A helical minibinder against an Acb2/Tad1 hairpin domain-containing protein

A tryptophan stood out near one end of the binding site on the target, an Acb2/Tad1 hairpin domain-containing protein. Beyond it ran a mostly helical surface of leucines, valines, alanines and glycines, dotted with charged residues. The binder, 64 residues long, laid two helices along this surface. Every structure and binding outcome described here came from prediction, and none was measured.

Target sequence: MSTHEGLPVAGYKPQSGEALAVVNGNKWLEELLLRRLDVLAADPAIDKRWLQIGRTAIEQGFMAVNRAVFQPGRAEIEADPAAVFTELGKLFGEVA

Starting binder: MSEPVKETTAFFYQVFDKIDAQIARVKKSDDLSEEDKEFIVKALTDLHNAVEDAKDTFISERKN

Here is the predicted structure of the unmutated complex.
Amino acid sequence: MSTHEGLPVAGYKPQSGEALAVVNGNKWLEELLLRRLDVLAADPAIDKRWLQIGRTAIEQGFMAVNRAVFQPGRAEIEADPAAVFTELGKLFGEVA
Amino acid sequence: MSEPVKETTAFFYQVFDKIDAQIARVKKSDDLSEEDKEFIVKALTDLHNAVEDAKDTFISERKN
């Protein structure tokens, strides 16, 4: 009988204190960056299309770091896709 | 004399300093396995490069 008590999401592992410090520091750093980009977005000299591309790349970079820290594993599921879709129906509250 | 662009450039260098400091801290951690360190350091390095590329893209003159 396995336990998943650390986090409520399948495939995620409990976090160490250092891992939490990395994630928390990065959330603050990301917010600072996004606020700076918001200020820059008001500057008429800035190409807004490239600004949005840069914003997306920054957001994706922070998501990747968080994922590297959380290291979600792949979920364990039955090999038969039809069985998995049936169980998803039950999980999502569909009537049989 | 605060121009958003000049302040933004200096701000990005502070960001790089913090990302690099995190990389150093992760490498020294006793709390993380060597495999975890490699994974996180790579992600932080890729983040540094992405932020630098974004800075160069929208602060410097690339299309003008």
């Amino acid at each position: 009988m396995s336990t998943h008590e650390g986090l409520p999401v399948a495939g995620y592992k409990p976090q160490s204190g250092e891992a939490l410090a990395v994630v928390n520091g990065n959330k603050w750093l990301e917010e600072l960056l996004l606020r700076r980009l918001d200020v820059l977005a008001a500057d008429p000299a800035i190409d807004k299309r490239w600004l949005q591309i840069g914003r997306t790349a920054i957001e994706q970079g922070f998501m990747a770091v968080n994922r590297a820290v959380f290291q979600p594993g792949r979920a364990e599921i039955e090999a038969d896709p039809a069985a998995v879709f049936t169980e998803l129906g039950k999980l999502f509250g569909e009537v049989a | 004399m605060s121009e958003p662009v000049k302040e933004t450039t200096a701000f990005f260098y502070q960001v790089f300093d913090k990302i690099d400091a995190q990389i150093a801290r992760v490498k020294k951690s006793d709390d993380l396995s060597e495999e975890d360190k490699e994974f996180i350091v790579k992600a932080l390095t890729d983040l540094h490069n992405a932020v630098e590329d974004a800075k160069d893209t929208f602060i410097s003159e690339r299309k003008n």

In each round, a script made changes to the best design so far, which I call the template.

The first round combined D36N, F39R and L47F, and the binder's predicted hold on the target was weaker. All three sat in the second helix, where D36 had formed a salt bridge with target K13 and a hydrogen bond with Q71, F39 had rested on target A68 and Q71, and L47 had covered target G61, F62 and V65. The variant could not be placed reliably, and no single change could be blamed.

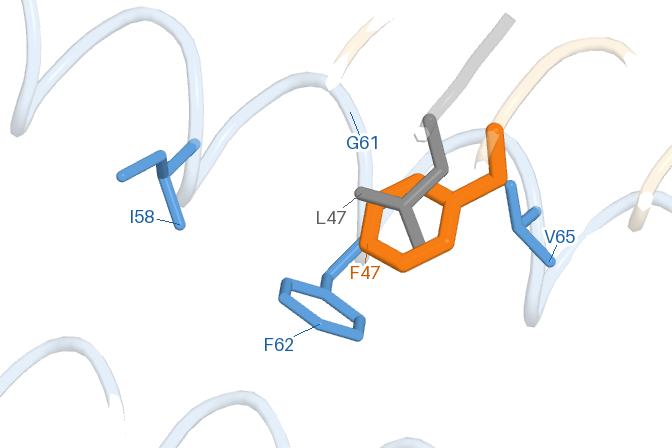
L47F, with the old side chain in gray, the new one in orange and target I58, G61, F62 and V65 in blue. The close-ups each come from a single predicted structure, whose polar contacts are dashed; the discussion ignores those that don't recur across predictions.

In round two, the model said that T8Y with D36L weakened the interface. T8, in the first helix, had fitted against target R36 and L40, where a tyrosine may have been too bulky. Leucine at 36 could not have kept the salt bridge to target K13. Without a trustworthy structure, both explanations remained inferences.

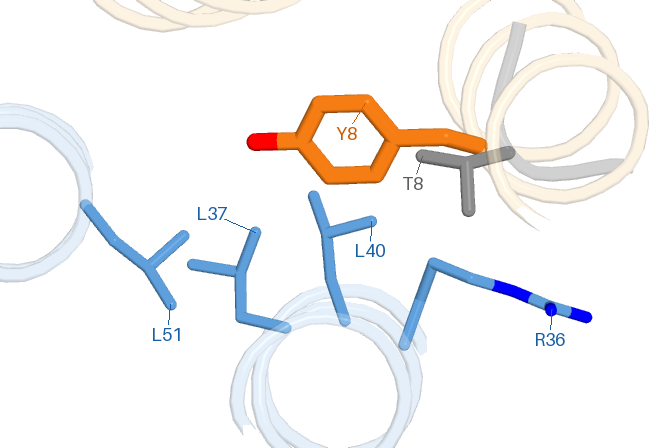
T8Y, overlaid on the earlier pose, near target R36, L37, L40 and L51.

P4V and L44R, in round three, produced looser predicted binding than the template. P4 had only grazed target R36 and V39, whereas L44 had lain against target V65. The new binding mode was uncertain, but a long, charged side chain facing a valine seemed the likelier problem.

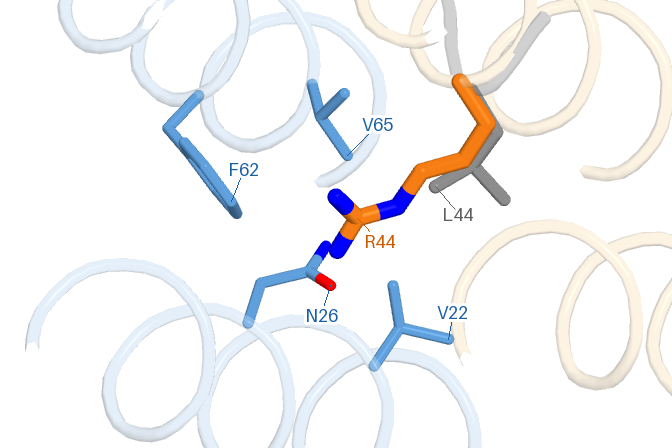
L44R, overlaid on the earlier pose, among target V22, N26, F62 and V65.

After F12Y, D31H and D36E in round four, the binder showed a loss in computed affinity. F12 had touched target L33, D31 in the connecting loop had touched target E18, and D36 had paired with target K13. Two of the changes were chemically modest, an added hydroxyl and a longer acid, yet no dependable pose emerged, and the old contacts did not settle why.

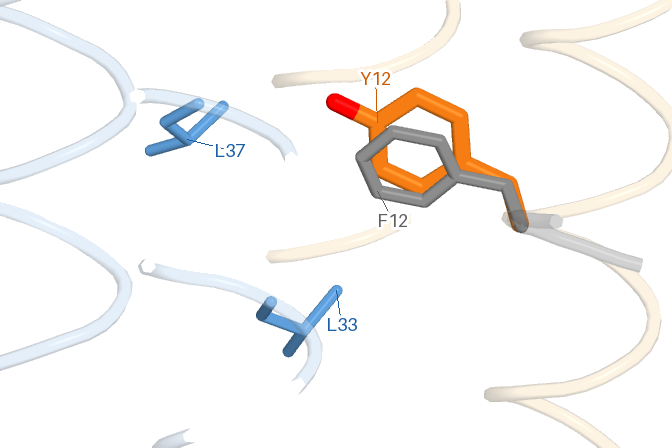
F12Y beside target L33 and L37.

With P4N, S29E and L47K in round five, the modelled complex seemed far more loosely bound and had no reliable arrangement. P4 and the loop residue S29 had been marginal contacts, although glutamate at 29 might have repelled target E18. L47 had occupied the nonpolar patch at target G61, F62 and V65, where burying a lysine would presumably be costly.

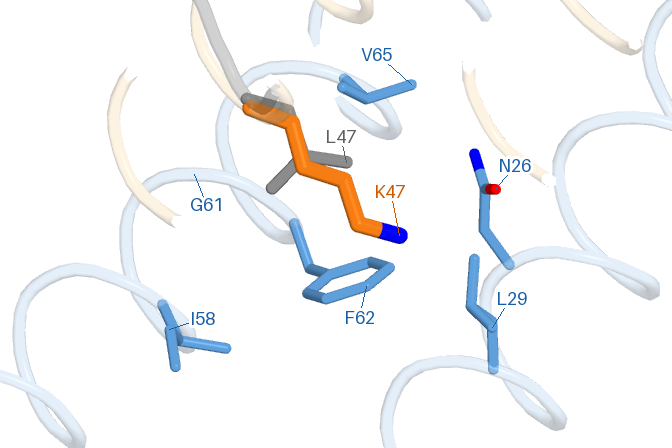
L47K, overlaid on the earlier pose, with target residues including G61, F62 and V65.

Round six tried F11R alone, and the binder's predicted hold was weaker. From the first helix, the phenyl ring had lain across target L32, L33 and R36. The variant's placement was unclear, but arginine would have brought a positive charge up to two leucines and another arginine, a plausible mismatch.

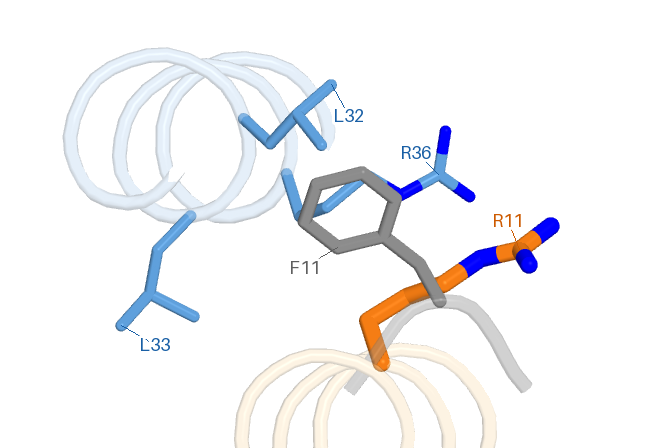
F11R facing target L32, L33 and R36.

In round seven, the model said that F11T with R25W left the interface about as strong, so the template stayed. T11 lost target L33 but still touched L32 and R36, hydrogen bonding to the latter. W25 gave up a salt bridge with target E18 and spread over E18, A21 and V22. Elsewhere, binder S29 gained a hydrogen bond to target E18, while binder D36 lost its bond to target Q71. The gains and losses may have cancelled.

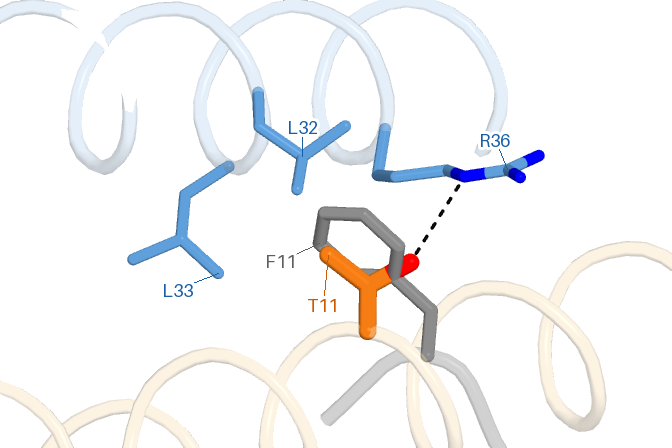
F11T next to target L32, L33 and R36.

L47K and F58V, in round eight, gave looser computed binding, with no convincing pose. F58, late in the second helix, had reached target L37, L40, L51 and G54, and valine would have filled much less of that space. Lysine at 47 again replaced a leucine facing nonpolar surface, so the valine's own effect could not be read.

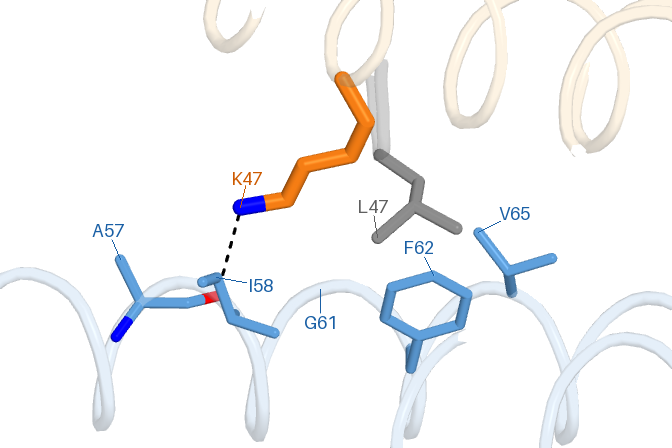
L47K near target A57, I58, G61, F62 and V65.

After E7D and F11D in round nine, predicted affinity fell below the template's. The shorter acid at 7 may have struggled to keep the salt bridge with target R36, while aspartate at 11 removed the ring that had covered target L32 and L33. The geometry was unresolved, but variants with either charge at 11 had now fared worse.

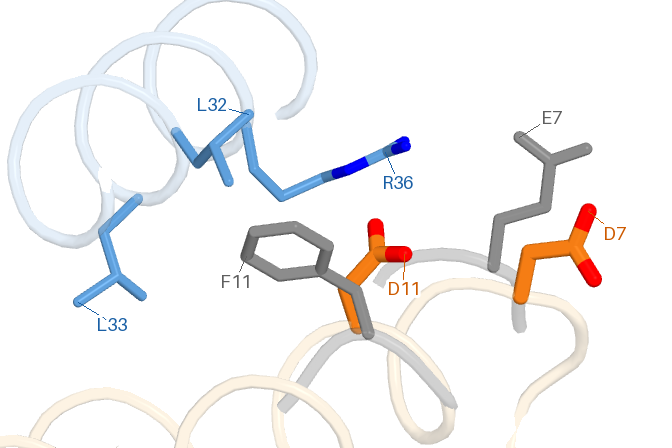
F11D and E7D, overlaid on the earlier pose, by target L32, L33 and R36.

With F58I alone in round ten, the modelled complex seemed far more tightly bound, and this became the template. The isoleucine kept target L37, L51 and G54 and let go of L40. On the binder's first helix, T8 and the backbone of P4 gained hydrogen bonds to target R36, and F12 reached target L37, although Q22 slipped off target V22. My reading was that a more compact but still substantial hydrophobic side chain let the neighbouring helix settle closer.

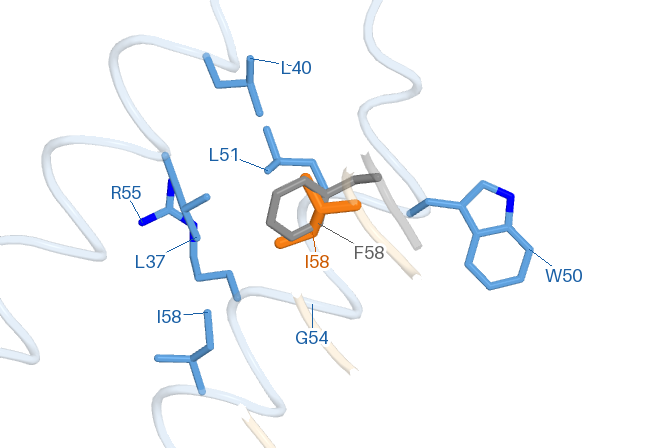
F58I among target L37, L40, W50, L51, G54, R55 and I58.

Round eleven brought F12W, L32M and L47R, and the predicted hold was far weaker. In the template, F12 had nestled among target L33, L37 and I58, and binder L32 had touched target E18. Tryptophan might have crowded that first site, and arginine at 47 put a charge opposite target F62 and V65. There was no credible structure to separate these possibilities.

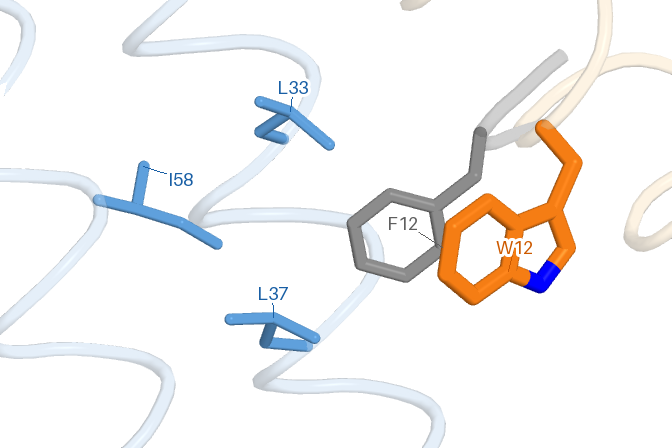
F12W, overlaid on the earlier pose, against target L33, L37 and I58.

In round twelve, the model said that R62V and N64S left binding essentially as it was, and neither was kept. Both lay in the binder's tail and had made no lasting contact. V62 now touched target I46 and binder E61 met target W50, while S64 stayed free. This extra contact at the rim apparently added little.

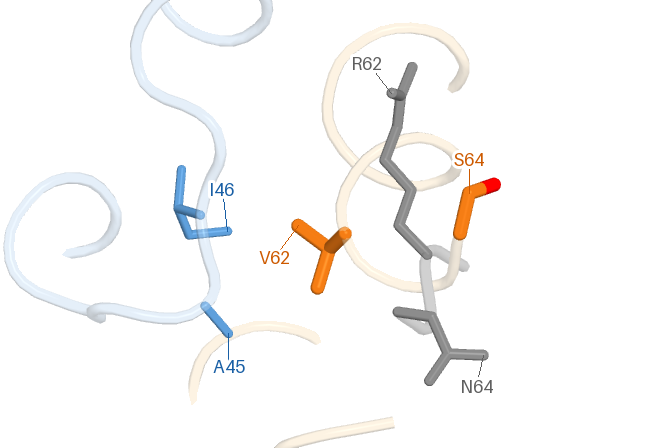
R62V and N64S near target A45 and I46, with the old binder overlaid on the new pose.

F11L and F39L, in round thirteen, produced tighter predicted binding, and both were carried forward. L11 covered the same target L32, L33 and R36 as the ring had. Position 39, which in the template lay on target A68 and P72, moved to Q71, and binder F12 lost target L37. Leucine may have fitted more easily at either site, but the contacts did not clearly explain the gain, and neither change was tested alone.

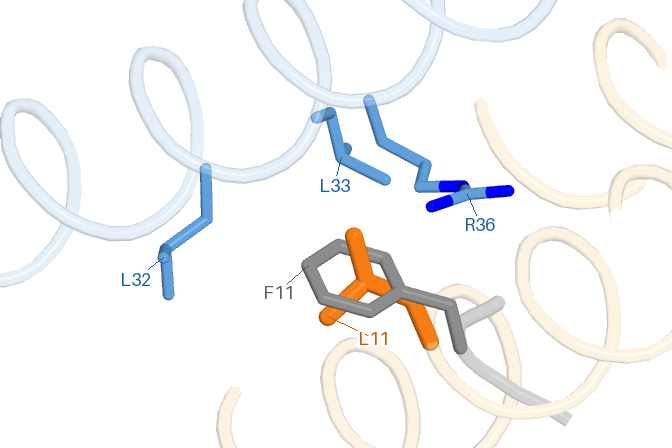
F11L against target L32, L33 and R36.

After D31F and L32K in round fourteen, the binder lost computed affinity. In the template, D31 had sat on target S16 and hydrogen bonded to the backbone of G17 and E18, as aspartate often does at the start of a helix. F31 merely leaned on target E18 and A19. Position 32 traded its contact with target E18 for hydrogen bonds to Q15 and the V69 backbone. Binder D36 lay against target Q71 but lost its bonds to both Q71 and K13, so the new interactions seemed a poor exchange.

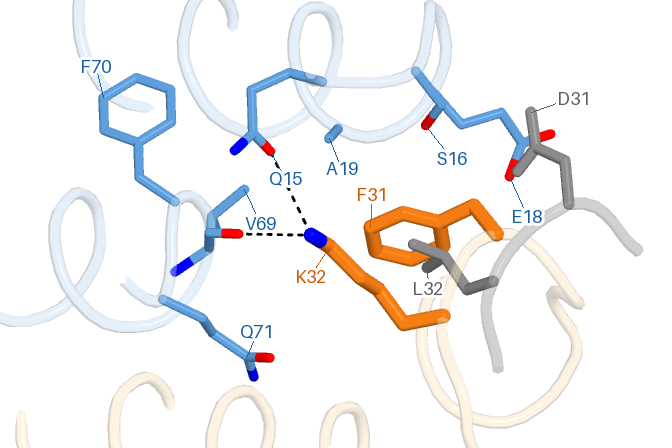
D31F and L32K with target residues including Q15, S16, E18, A19 and V69.

With L11I and R62V in round fifteen, the modelled complex seemed about as tightly bound, and the template was retained. I11 held target L32 and R36 but not L33. V62 found target A45 and I46, and binder E61 again touched target W50. Either both changes were nearly neutral or one offset the other.

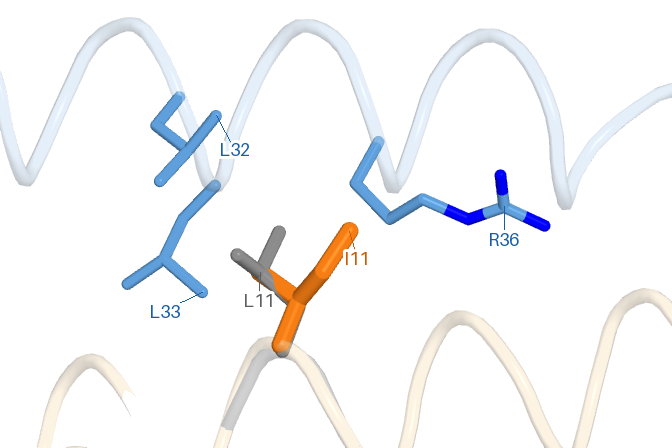
L11I beside target L32, L33 and R36.

In round sixteen's T8Q and S29N variant, the predicted hold was far weaker, and the binder could not be positioned with confidence. T8 had hydrogen bonded to target R36 while tucked against R36 and L40, and S29 had rested on target E18. Together with the earlier tyrosine, this suggested limited room at 8, though each replacement had come with a second change.

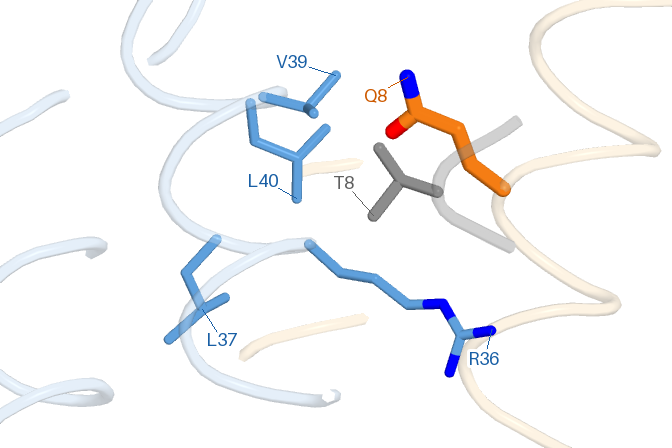
T8Q near target R36, L37, V39 and L40.

In round seventeen, the model said that Q14F, A50T and E61H strengthened the interface, and all three entered the template. None of the old side chains had engaged the target consistently. H61 now lay against target W50, while F14 just brushed target L29 and L32, and T50 skimmed target A57 and G61. Binder V26 gained target E18, binder L44 moved from target V65 to V22, and binder K63 formed a backbone-to-backbone hydrogen bond with target A45. Histidine against tryptophan was an appealing explanation, but the credit belonged to the set.

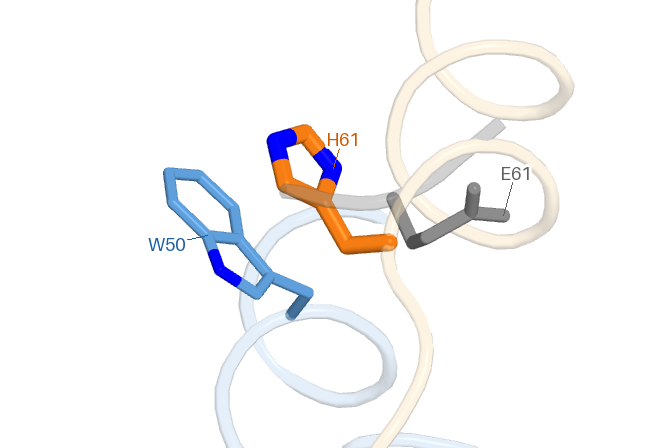
E61H beside target W50.

F12K alone, in round eighteen, produced far looser predicted binding. The ring had lain on target L33 and I58, whereas the lysine found no stable partner and the binder shifted. Binder I40, L44 and I58 picked up target A68, V65 and I46 respectively, but binder S2 lost its hydrogen bond to target D43, and T8 no longer packed against target R36 and L40. F12 thus appeared to anchor the first helix.

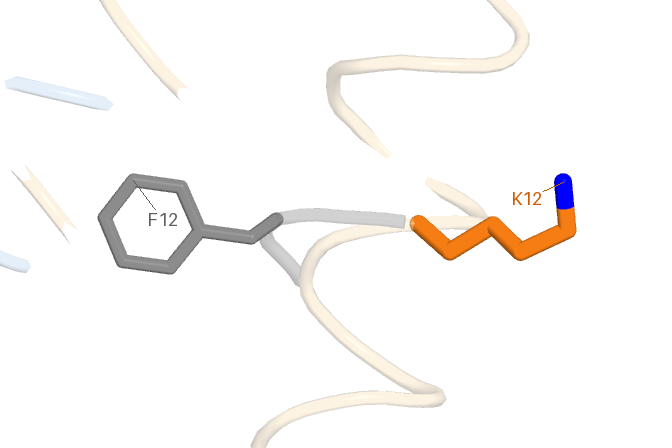
F12K, with the old binder overlaid on the new pose and no target residue close enough to draw.

After H61Y in round nineteen, computed affinity was on a par with the template's, and histidine stayed. Tyrosine rested on target W50 as histidine had, suggesting that either flat ring could serve beside the indole.

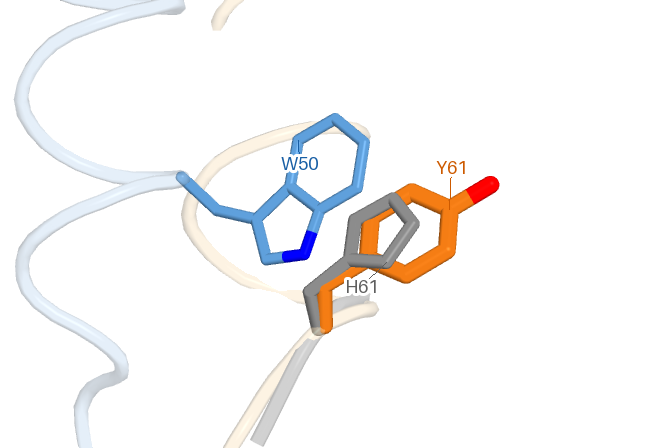
H61Y next to target W50.

The best design overall was therefore the one from round seventeen, carrying F11L, Q14F, F39L, A50T, F58I and E61H. It was predicted to bind far better than the start, with a confidently modelled interface.

Final binder: MSEPVKETTALFYFVFDKIDAQIARVKKSDDLSEEDKELIVKALTDLHNTVEDAKDTIISHRKN

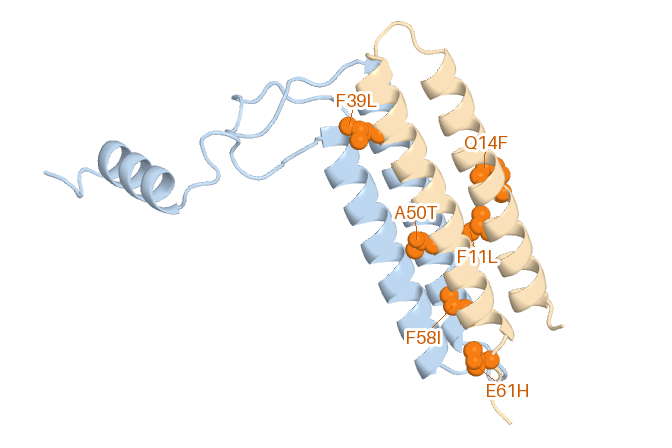
The final complex, with the target in pale blue, the binder in pale orange and side chains that differ from the start as orange spheres.

Taken together, the predictions favored a hydrophobic binder face built mostly from medium-sized side chains. The clearest evidence, from single changes, supported isoleucine over phenylalanine at 58, against target L37, L51 and G54, and phenylalanine over lysine at 12, against target L33 and I58. The best design also had leucine at 11, over target L32, L33 and R36, where several uncharged side chains were tolerated, and leucine at 47, over target G61, F62 and V65, where every variant with a replacement ranked lower.

Around that core, the favored designs kept binder E7 and a small hydrogen-bonding T8 at target R36, D31 near target S16, and D36 paired with target K13. Leucine at 39 and a ring at 61 facing target W50 accompanied predicted gains, though only in combination with other changes, while new contacts from position 62 brought no evident benefit. The predictions argued against charge on the hydrophobic face, directly at binder positions 11 and 12 and by inference at 44 and 47, and more tentatively against enlarging T8 or giving up the aspartates at 31 and 36.